Q: How can a nanobody grip a site where hydrophobic side chains sit among histidines, acidic groups and exposed loop backbone? The target is a PBP-family phospholipid-binding protein from Lactobacillaceae.

Target: MKINVSLDDNNFLPDKYAKFAPAENRLNDTPVTNFPITVDEVPDGTQSLAVVFVDYDSVPVAGFVWIHWLAANLPVADIPEDLVHSDVSYTHGTNSKYAQYRQDNPALTQNYVGPTPPDKTHDYTLKVLAVDTQLDLDDGYFLNDFRRAVKGHVLASASVELPARSN

Starting nanobody: EVQLVESGGGVVQPGRSLRLSCAASGFTILRYLMHWVRQAPGKGLEWIGNIYGRSLIAYNPSLKSLVTISRDDSTNTLYLQMNSLRAEDTAIYYCARQSNLSPLFDYWGKGTLVTVSS

Structure prediction before any mutation:
């Protein structure tokens, strides 16, 4: 299984998806447009894809790993840009904006939240999982729910580091 | 120029259902967080719910079982379906657009009056 995300000429995640996104790609001044993901060599028997997108480099800054994007029950296909505005049906997971908003703002807490590193370039870790079933998860699921639901169902996974600029 | 025009209000008996419309022009509702808000006579604003994109919908917990927000992208129109109407649902109903850069509502409709009366 292989995944690819296109970087800009300076080998950063393009501004559209991150800290310097234009106004049309923001919500509450937060980047909310996801990048497209090319997915290749998916194992036979795969019934859905899942996405986990986190910042391990946030630990020295925030005290914990920051969850930027959780998506499950995606079609076995390339993942389009701007998924929440597409016709693709999937299950939305809860990101770390939950610490601020709880249940009050799913438009932000159950969406892609783009990298906004405050101090320096961070490497954001994207993982895509090939899953042998549709997972029994509802919109708003948490990472712990995902880990339990996916256990024993992962046929393959692929990871890539996506650097995002601070300046 | 951005405009929001609500319609579908009127006098309705308790227990009935009503669907309000918000026709938008000058922007695409799909691309913004859109809200329904109401104001009962002599009271402050009450948030009903919002919709972002195709599937991110939130409701005021006290109204969740009574209302449904939807949209029609071909007509650029936002809808509020209200069921089992009660006298306390008498209010002016507004649709509003949230700024992409802040939690503030940058455009409002003029509102449509719903009166629930026997």
């Amino acid at each position: 299984m292989k995944i690819n995300v296109s970087l800009d000429d300076n080998n950063f995640l393009p501004d559209k998806y991150a800290k310097f996104a234009p106004a049309e790609n923001r919500l509450n001044d937060t980047p909310v447009t996801n990048f497209p993901i090319t997915v290749d060599e998916v194992p036979d028997g795969t019934q859905s894809l899942a996405v986990v997108f986190v910042d391990y480099d946030s630990v020295p800054v925030a005290g914990f790993v920051w969850i930027h994007w959780l998506a499950a029950n995606l079609p076995v296909a390339d993942i389009p840009e701007d998924l929440v505005h597409s016709d693709v049906s999937y299950t939305h997971g809860t990101n770390s904006k939950y610490a601020q908003y709880r249940q009050d703002n799913p438009a932000l807490t159950q969406n892609y939240v783009g990298p906004t590193p405050p101090d320096k370039t961070h490497d954001y870790t994207l993982k895509v999982l090939a899953v042998d079933t549709q997972l029994d998860l509802d919109d708003g699921y948490f990472l712990n729910d995902f880990r339990r639901a996916v256990k024993g169902h992962v046929l393959a996974s692929a990871s890539v580091e996506l650097p995002a600029r601070s300046n | 120029e951005v405009q929001l025009v609500e319609s579908g209000g009127g006098v309705v008996q308790p227990g009935r259902s009503l669907r309000l419309s918000c026709a938008a022009s000058g922007f695409t509702i799909l691309r913004y967080l859109m809200h329904w808000v109401r104001q009962a006579p002599g009271k402050g604003l009450e948030w009903i719910g919002n919709i972002y994109g195709r599937s991110l919908i939130a409701y005021n917990p006290s109204l969740k079982s009574l209302v449904t927000i939807s949209r029609d992208d071909s007509t650029n129109t936002l809808y509020l379906q209200m069921n089992s109407l009660r006298a306390e649902d008498t209010a002016i109903y507004y649709c509003a657009r949230q700024s992409n850069l802040s939690p503030l509502f940058d455009y409002w409709g003029k509102g449509t009056l719903v009166t629930v009366s026997s």

A: It has to cover the greasy parts while giving buried polar groups partners. All structures and binding effects here are computed estimates, untested by experiment. Numbering is sequential along each chain, following no antibody scheme.

Q: What does changing the binder's glycine 53 to alanine do?

A: Gly53, in CDR2, only grazes target Val84 and His85. The mutant ranks better and becomes the working design. Ala53 rests against both, so its methyl probably fills a small gap.

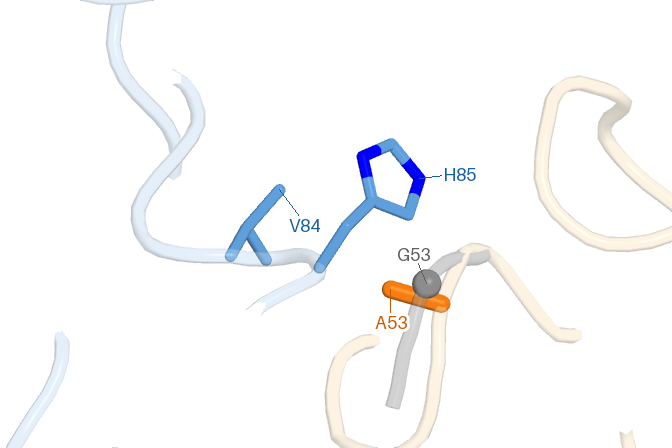
Glycine 53 to alanine beside target Val84 and His85, with the old residue gray, the new orange and the target blue. These views use one predicted model apiece and draw its polar contacts as dashes; only those that persist from model to model count as bonds in the text.

Q: And leucine 30 to glutamine with proline 103 to asparagine?

A: Leu30, in CDR1, lies against target His85 and makes a backbone hydrogen bond to it; Pro103, in CDR3, skims target Asn28. This is a better predicted binder, and both substitutions join the working design. Those contacts persist, and binder Arg31 gains a hydrogen bond to target Glu24's backbone. This mutant alone cannot assign the credit.

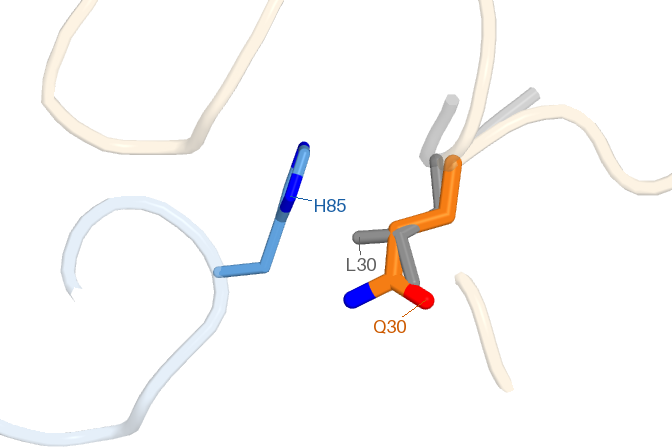
Leucine 30 to glutamine beside target His85.

Q: What about asparagine 100 to methionine?

A: Asn100, in CDR3, hydrogen-bonds to target Ala23's backbone, touches Arg26, and pairs backbones with Asn28 and Asp29. The mutant ranks worse. Methionine keeps the pairing and touches target Ala23 and Glu24, but the Ala23 bond disappears, as does binder Gln98's bond to Asn28. Greasy contact seems a poor trade for them.

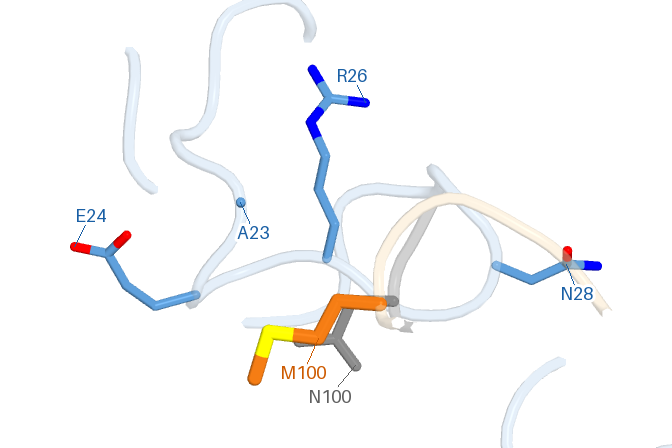
Asparagine 100 to methionine near target Ala23, Glu24, Arg26 and Asn28.

Q: Alanine 53 to phenylalanine with alanine 58 to isoleucine?

A: These CDR2 alanines touch target Val84 and Pro106, respectively. By the model, the mutant is far less likely to bind, and it cannot be placed reliably. Crowding at either position is plausible.

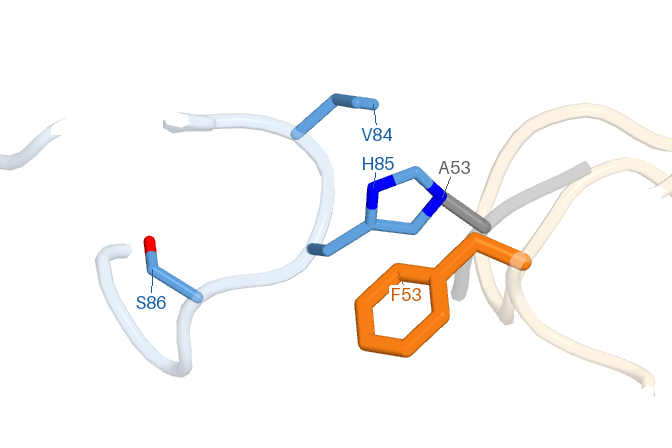
Alanine 53 to phenylalanine near target Val84, His85 and Ser86.

Q: How about arginine 31 to tyrosine with tyrosine 52 to serine?

A: Arg31 forms a salt bridge with target Asp82 and hydrogen bonds to His85 and Glu24. Tyr52 nestles among target Leu27, Val84, His85 and Ala107. The pair ranks far worse, with no dependable binding geometry. Losing the charge, the ring at 52, or both could be responsible.

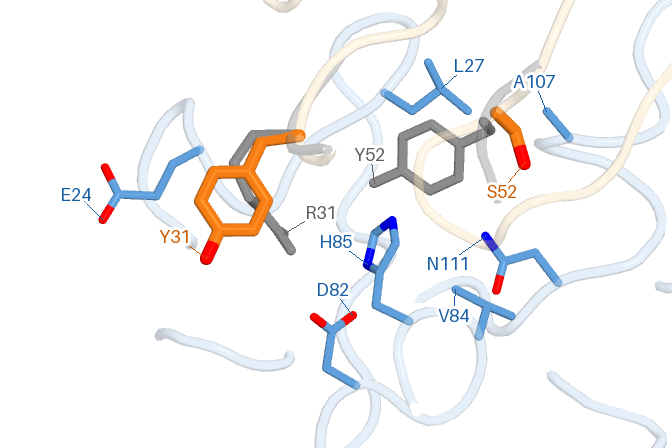
Arginine 31 to tyrosine and tyrosine 52 to serine, laid onto the earlier design's pose near target Leu27, Asp82 and His85.

Q: Tyrosine 52 to phenylalanine with asparagine 100 to lysine?

A: Tyr52 covers the patch around target Val84, while Asn100 holds the Ala23 loop. The result is a poorer predicted binder. Phe52 trades target Val84 for Val32, and Lys100 touches Ala23 and Glu24 without the Ala23 hydrogen bond. That echoes methionine, though either substitution may contribute.

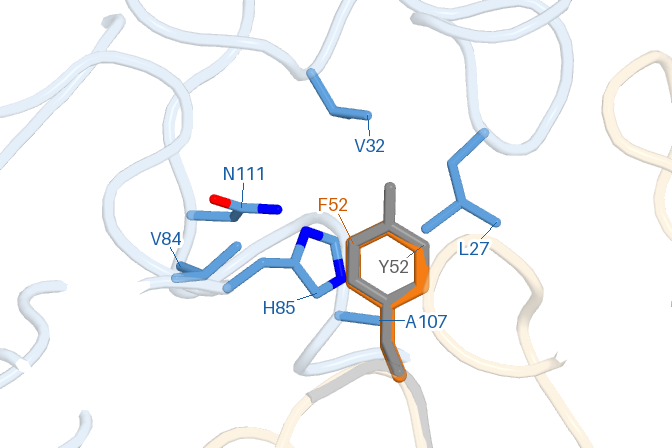
Tyrosine 52 to phenylalanine among target Leu27, Val32, Val84, His85 and Ala107.

Q: What happens with serine 55 to glutamine?

A: Ser55, in CDR2, touches and hydrogen-bonds to target His92. The ranking is about the same, so serine stays. Glutamine touches target His92 and Ser89 and bonds to Tyr90's backbone, perhaps swapping one polar anchor for another.

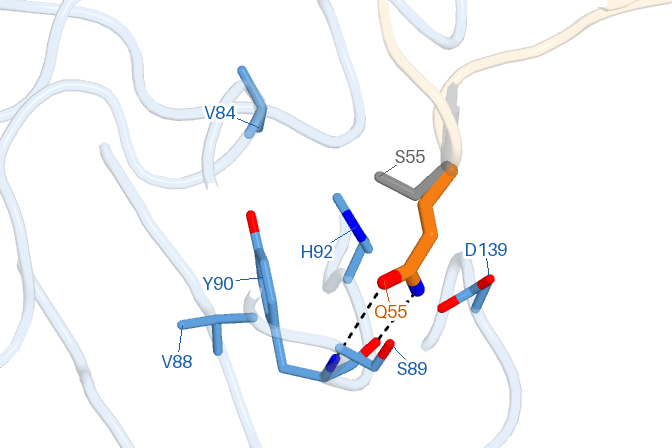
Serine 55 to glutamine near target Ser89, Tyr90 and His92.

Q: And leucine 33 to tyrosine?

A: Leu33, in CDR1, leans on target Leu27. This mutant ranks far worse. Tyrosine keeps that contact, reaches target Ala107 and hydrogen-bonds to Asn105, so the contacts do not explain the drop.

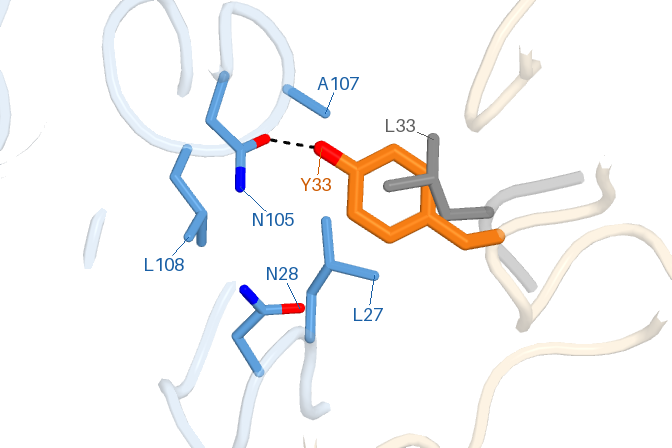
Leucine 33 to tyrosine near target Leu27, Asn105 and Ala107.

Q: Leucine 56 to isoleucine with asparagine 100 to threonine?

A: Leu56, in CDR2, sits among target Val84, His92, Ala107 and Asn111; Asn100 bonds to target Ala23. The model makes binding far less likely. Thr100 preserves asparagine's contacts, while Ile56 exchanges target Asn111 for Pro106. Both newcomers branch next to the backbone, which may fit poorly at either position.

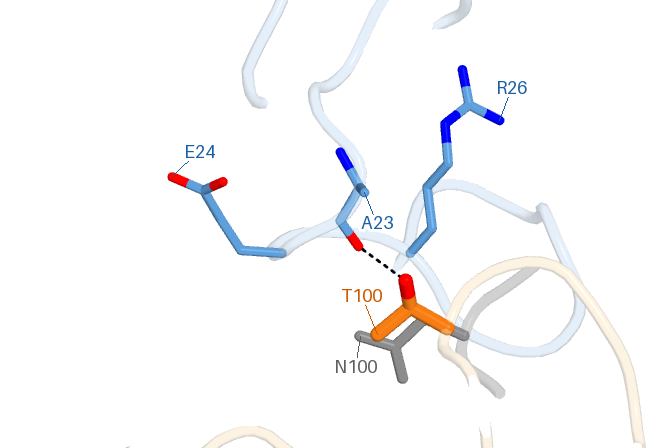
Asparagine 100 to threonine near target Ala23, Glu24 and Arg26.

Q: What of leucine 33 to tyrosine with serine 102 to asparagine?

A: Leu33 meets target Leu27, and Ser102, in CDR3, just brushes target Asn28 and Asp29. This is a far poorer predicted binder, with no trustworthy placement. Tyr33 alone already gives a large drop, so Asn102's effect is unclear.

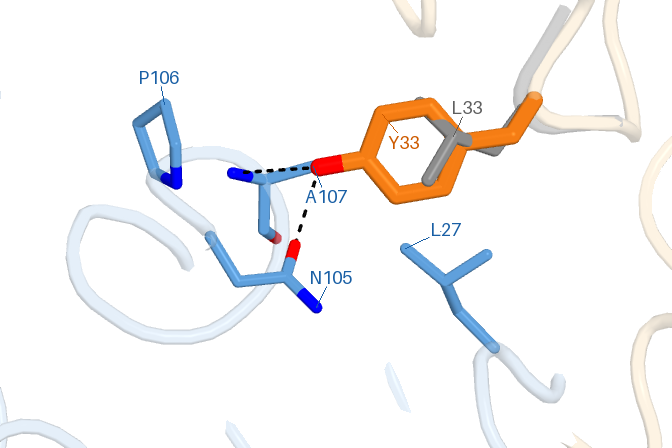
Leucine 33 to tyrosine near target Leu27, Asn105, Pro106 and Ala107.

Q: Asparagine 100 to leucine?

A: Asn100 bonds to target Ala23 and lies against Arg26. Leucine ranks worse. It still touches Ala23 but loses the same two hydrogen bonds as methionine, plus binder Arg31's to target Glu24. Since leucine is close to asparagine in size, polarity probably matters.

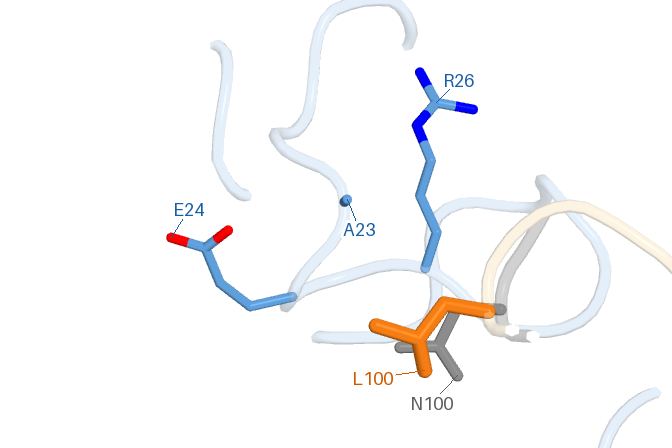
Asparagine 100 to leucine near target Ala23, Glu24 and Arg26.

Q: And leucine 56 to phenylalanine with leucine 101 to threonine?

A: Leu56 reaches from target Val84 to Asn111; Leu101, in CDR3, touches target Ala23. By the model, this mutant is less likely to bind. Phe56 gains target Pro106 and Gln110 but loses Asn111, and binder Ala58 leaves Pro106. Thr101 still meets Ala23. The ring may displace its neighbor, or threonine may offer too little hydrophobic surface.

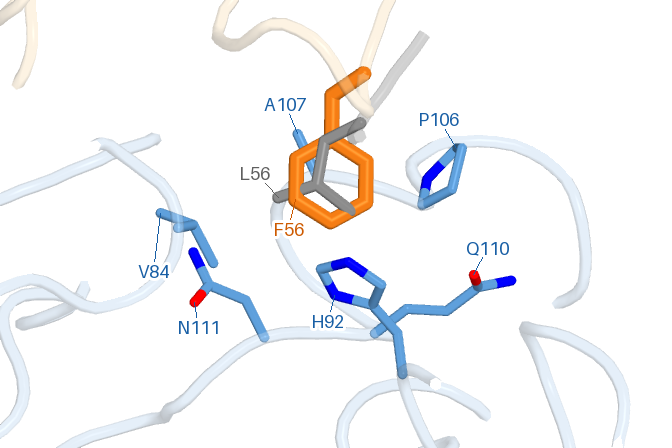
Leucine 56 to phenylalanine among target Val84, His92, Pro106, Gln110 and Asn111.

Q: What does serine 55 to glycine do?

A: Ser55 holds target His92, and without it the design ranks far worse. Glycine makes no lasting contact, and binder Tyr52 loses its backbone bond to target His85, while Leu56 leaves Val84. Given glutamine's tolerance, the likely cause is a missing anchor or a floppier loop.

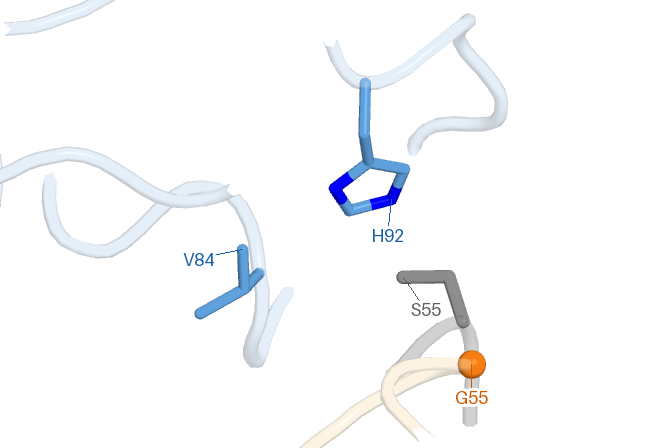
Serine 55 to glycine near target Val84 and His92.

Q: Glutamine 30 to leucine with serine 99 to alanine?

A: Gln30 contacts target His85; Ser99, in CDR3, has no consistent target partner. Predicted binding is essentially unchanged, and the working design stands. Leu30 keeps the His85 contacts and Ala99 stays unengaged, which may explain the indifference.

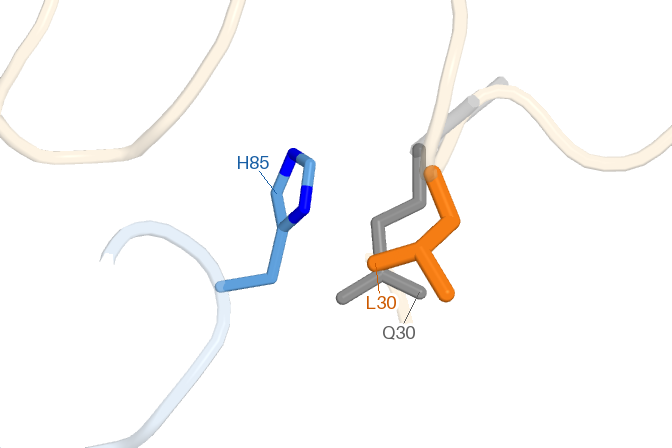
Glutamine 30 to leucine beside target His85.

Q: How about leucine 33 to phenylalanine?

A: Leu33 touches only target Leu27. The mutant is a far poorer predicted binder, although Phe33 keeps Leu27 and adds target Ala107. Tyrosine's hydroxyl is thus unlikely to be the whole problem; a rigid ring may suit this spot badly.

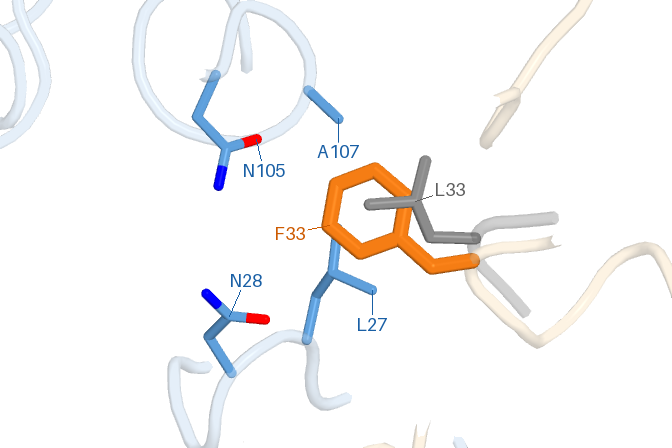
Leucine 33 to phenylalanine near target Leu27 and Ala107.

Q: Leucine 33 to tryptophan with leucine 56 to tryptophan?

A: The leucines cover target Leu27 and the patch around Val84, respectively. This mutant ranks worse. Trp33 trades Leu27 for target Ala107, and Trp56 trades Asn111 for Pro106 and Gln110. The drop is milder than with smaller rings at 33, so size alone cannot explain it; new contacts elsewhere, such as binder Arg54's bond to target Asp87's backbone, may compensate.

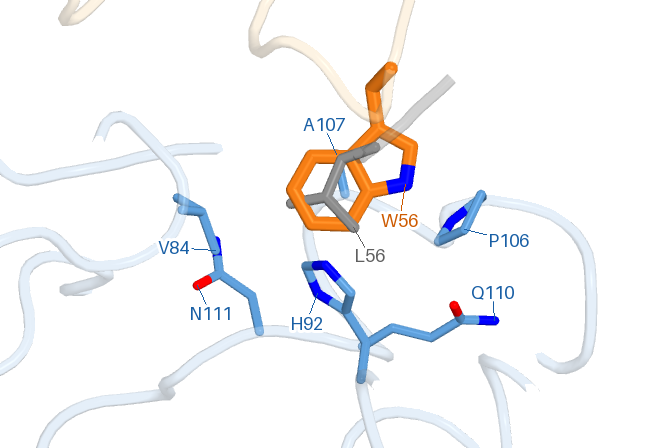
Leucine 56 to tryptophan among target Val84, His92, Pro106, Gln110 and Asn111.

Q: And glutamine 30 to leucine by itself?

A: Gln30 lies against target His85 and makes a backbone bond to it. The ranking holds about level, so glutamine stays. Leucine keeps both contacts, and binder Arg31's bond to target Glu24 goes without evident cost. This points to Asn103 as the source of the earlier paired gain, though its slight contact does not show why.

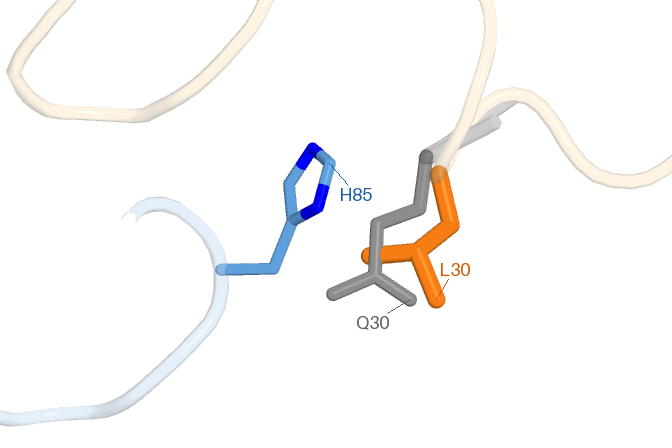
Glutamine 30 to leucine beside target His85.

Q: Which design is best overall?

A: The one carrying glycine 53 to alanine, leucine 30 to glutamine and proline 103 to asparagine. It ranks far better than the start, with a confidently predicted interface.

Its sequence: EVQLVESGGGVVQPGRSLRLSCAASGFTIQRYLMHWVRQAPGKGLEWIGNIYARSLIAYNPSLKSLVTISRDDSTNTLYLQMNSLRAEDTAIYYCARQSNLSNLFDYWGKGTLVTVSS

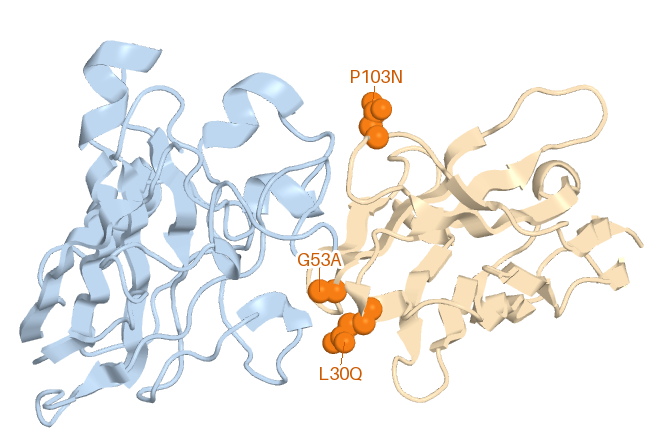
The final complex, with the target pale blue, the binder pale orange and side chains that differ from the start as orange spheres.

Q: What does this target want from a binder?

A: The predictions favor a closely fitted CDR2 around target Val84, His85, His92 and Ala107: tyrosine at 52, small alanines at 53 and 58, a hydrogen-bonding side chain at 55 and leucine at 56. In CDR1 they favor Arg31 facing target Asp82 and Leu33 on target Leu27, while 30 accepts glutamine or leucine. In CDR3 they favor Asn100 bonding to the target's loop backbone, and apparently asparagine over proline at 103. The preferences at 31, 52, 56 and 58 are less certain, resting on paired substitutions. The clearest things to avoid are aromatic rings at 33, glycine at 55 and hydrophobic side chains at 100.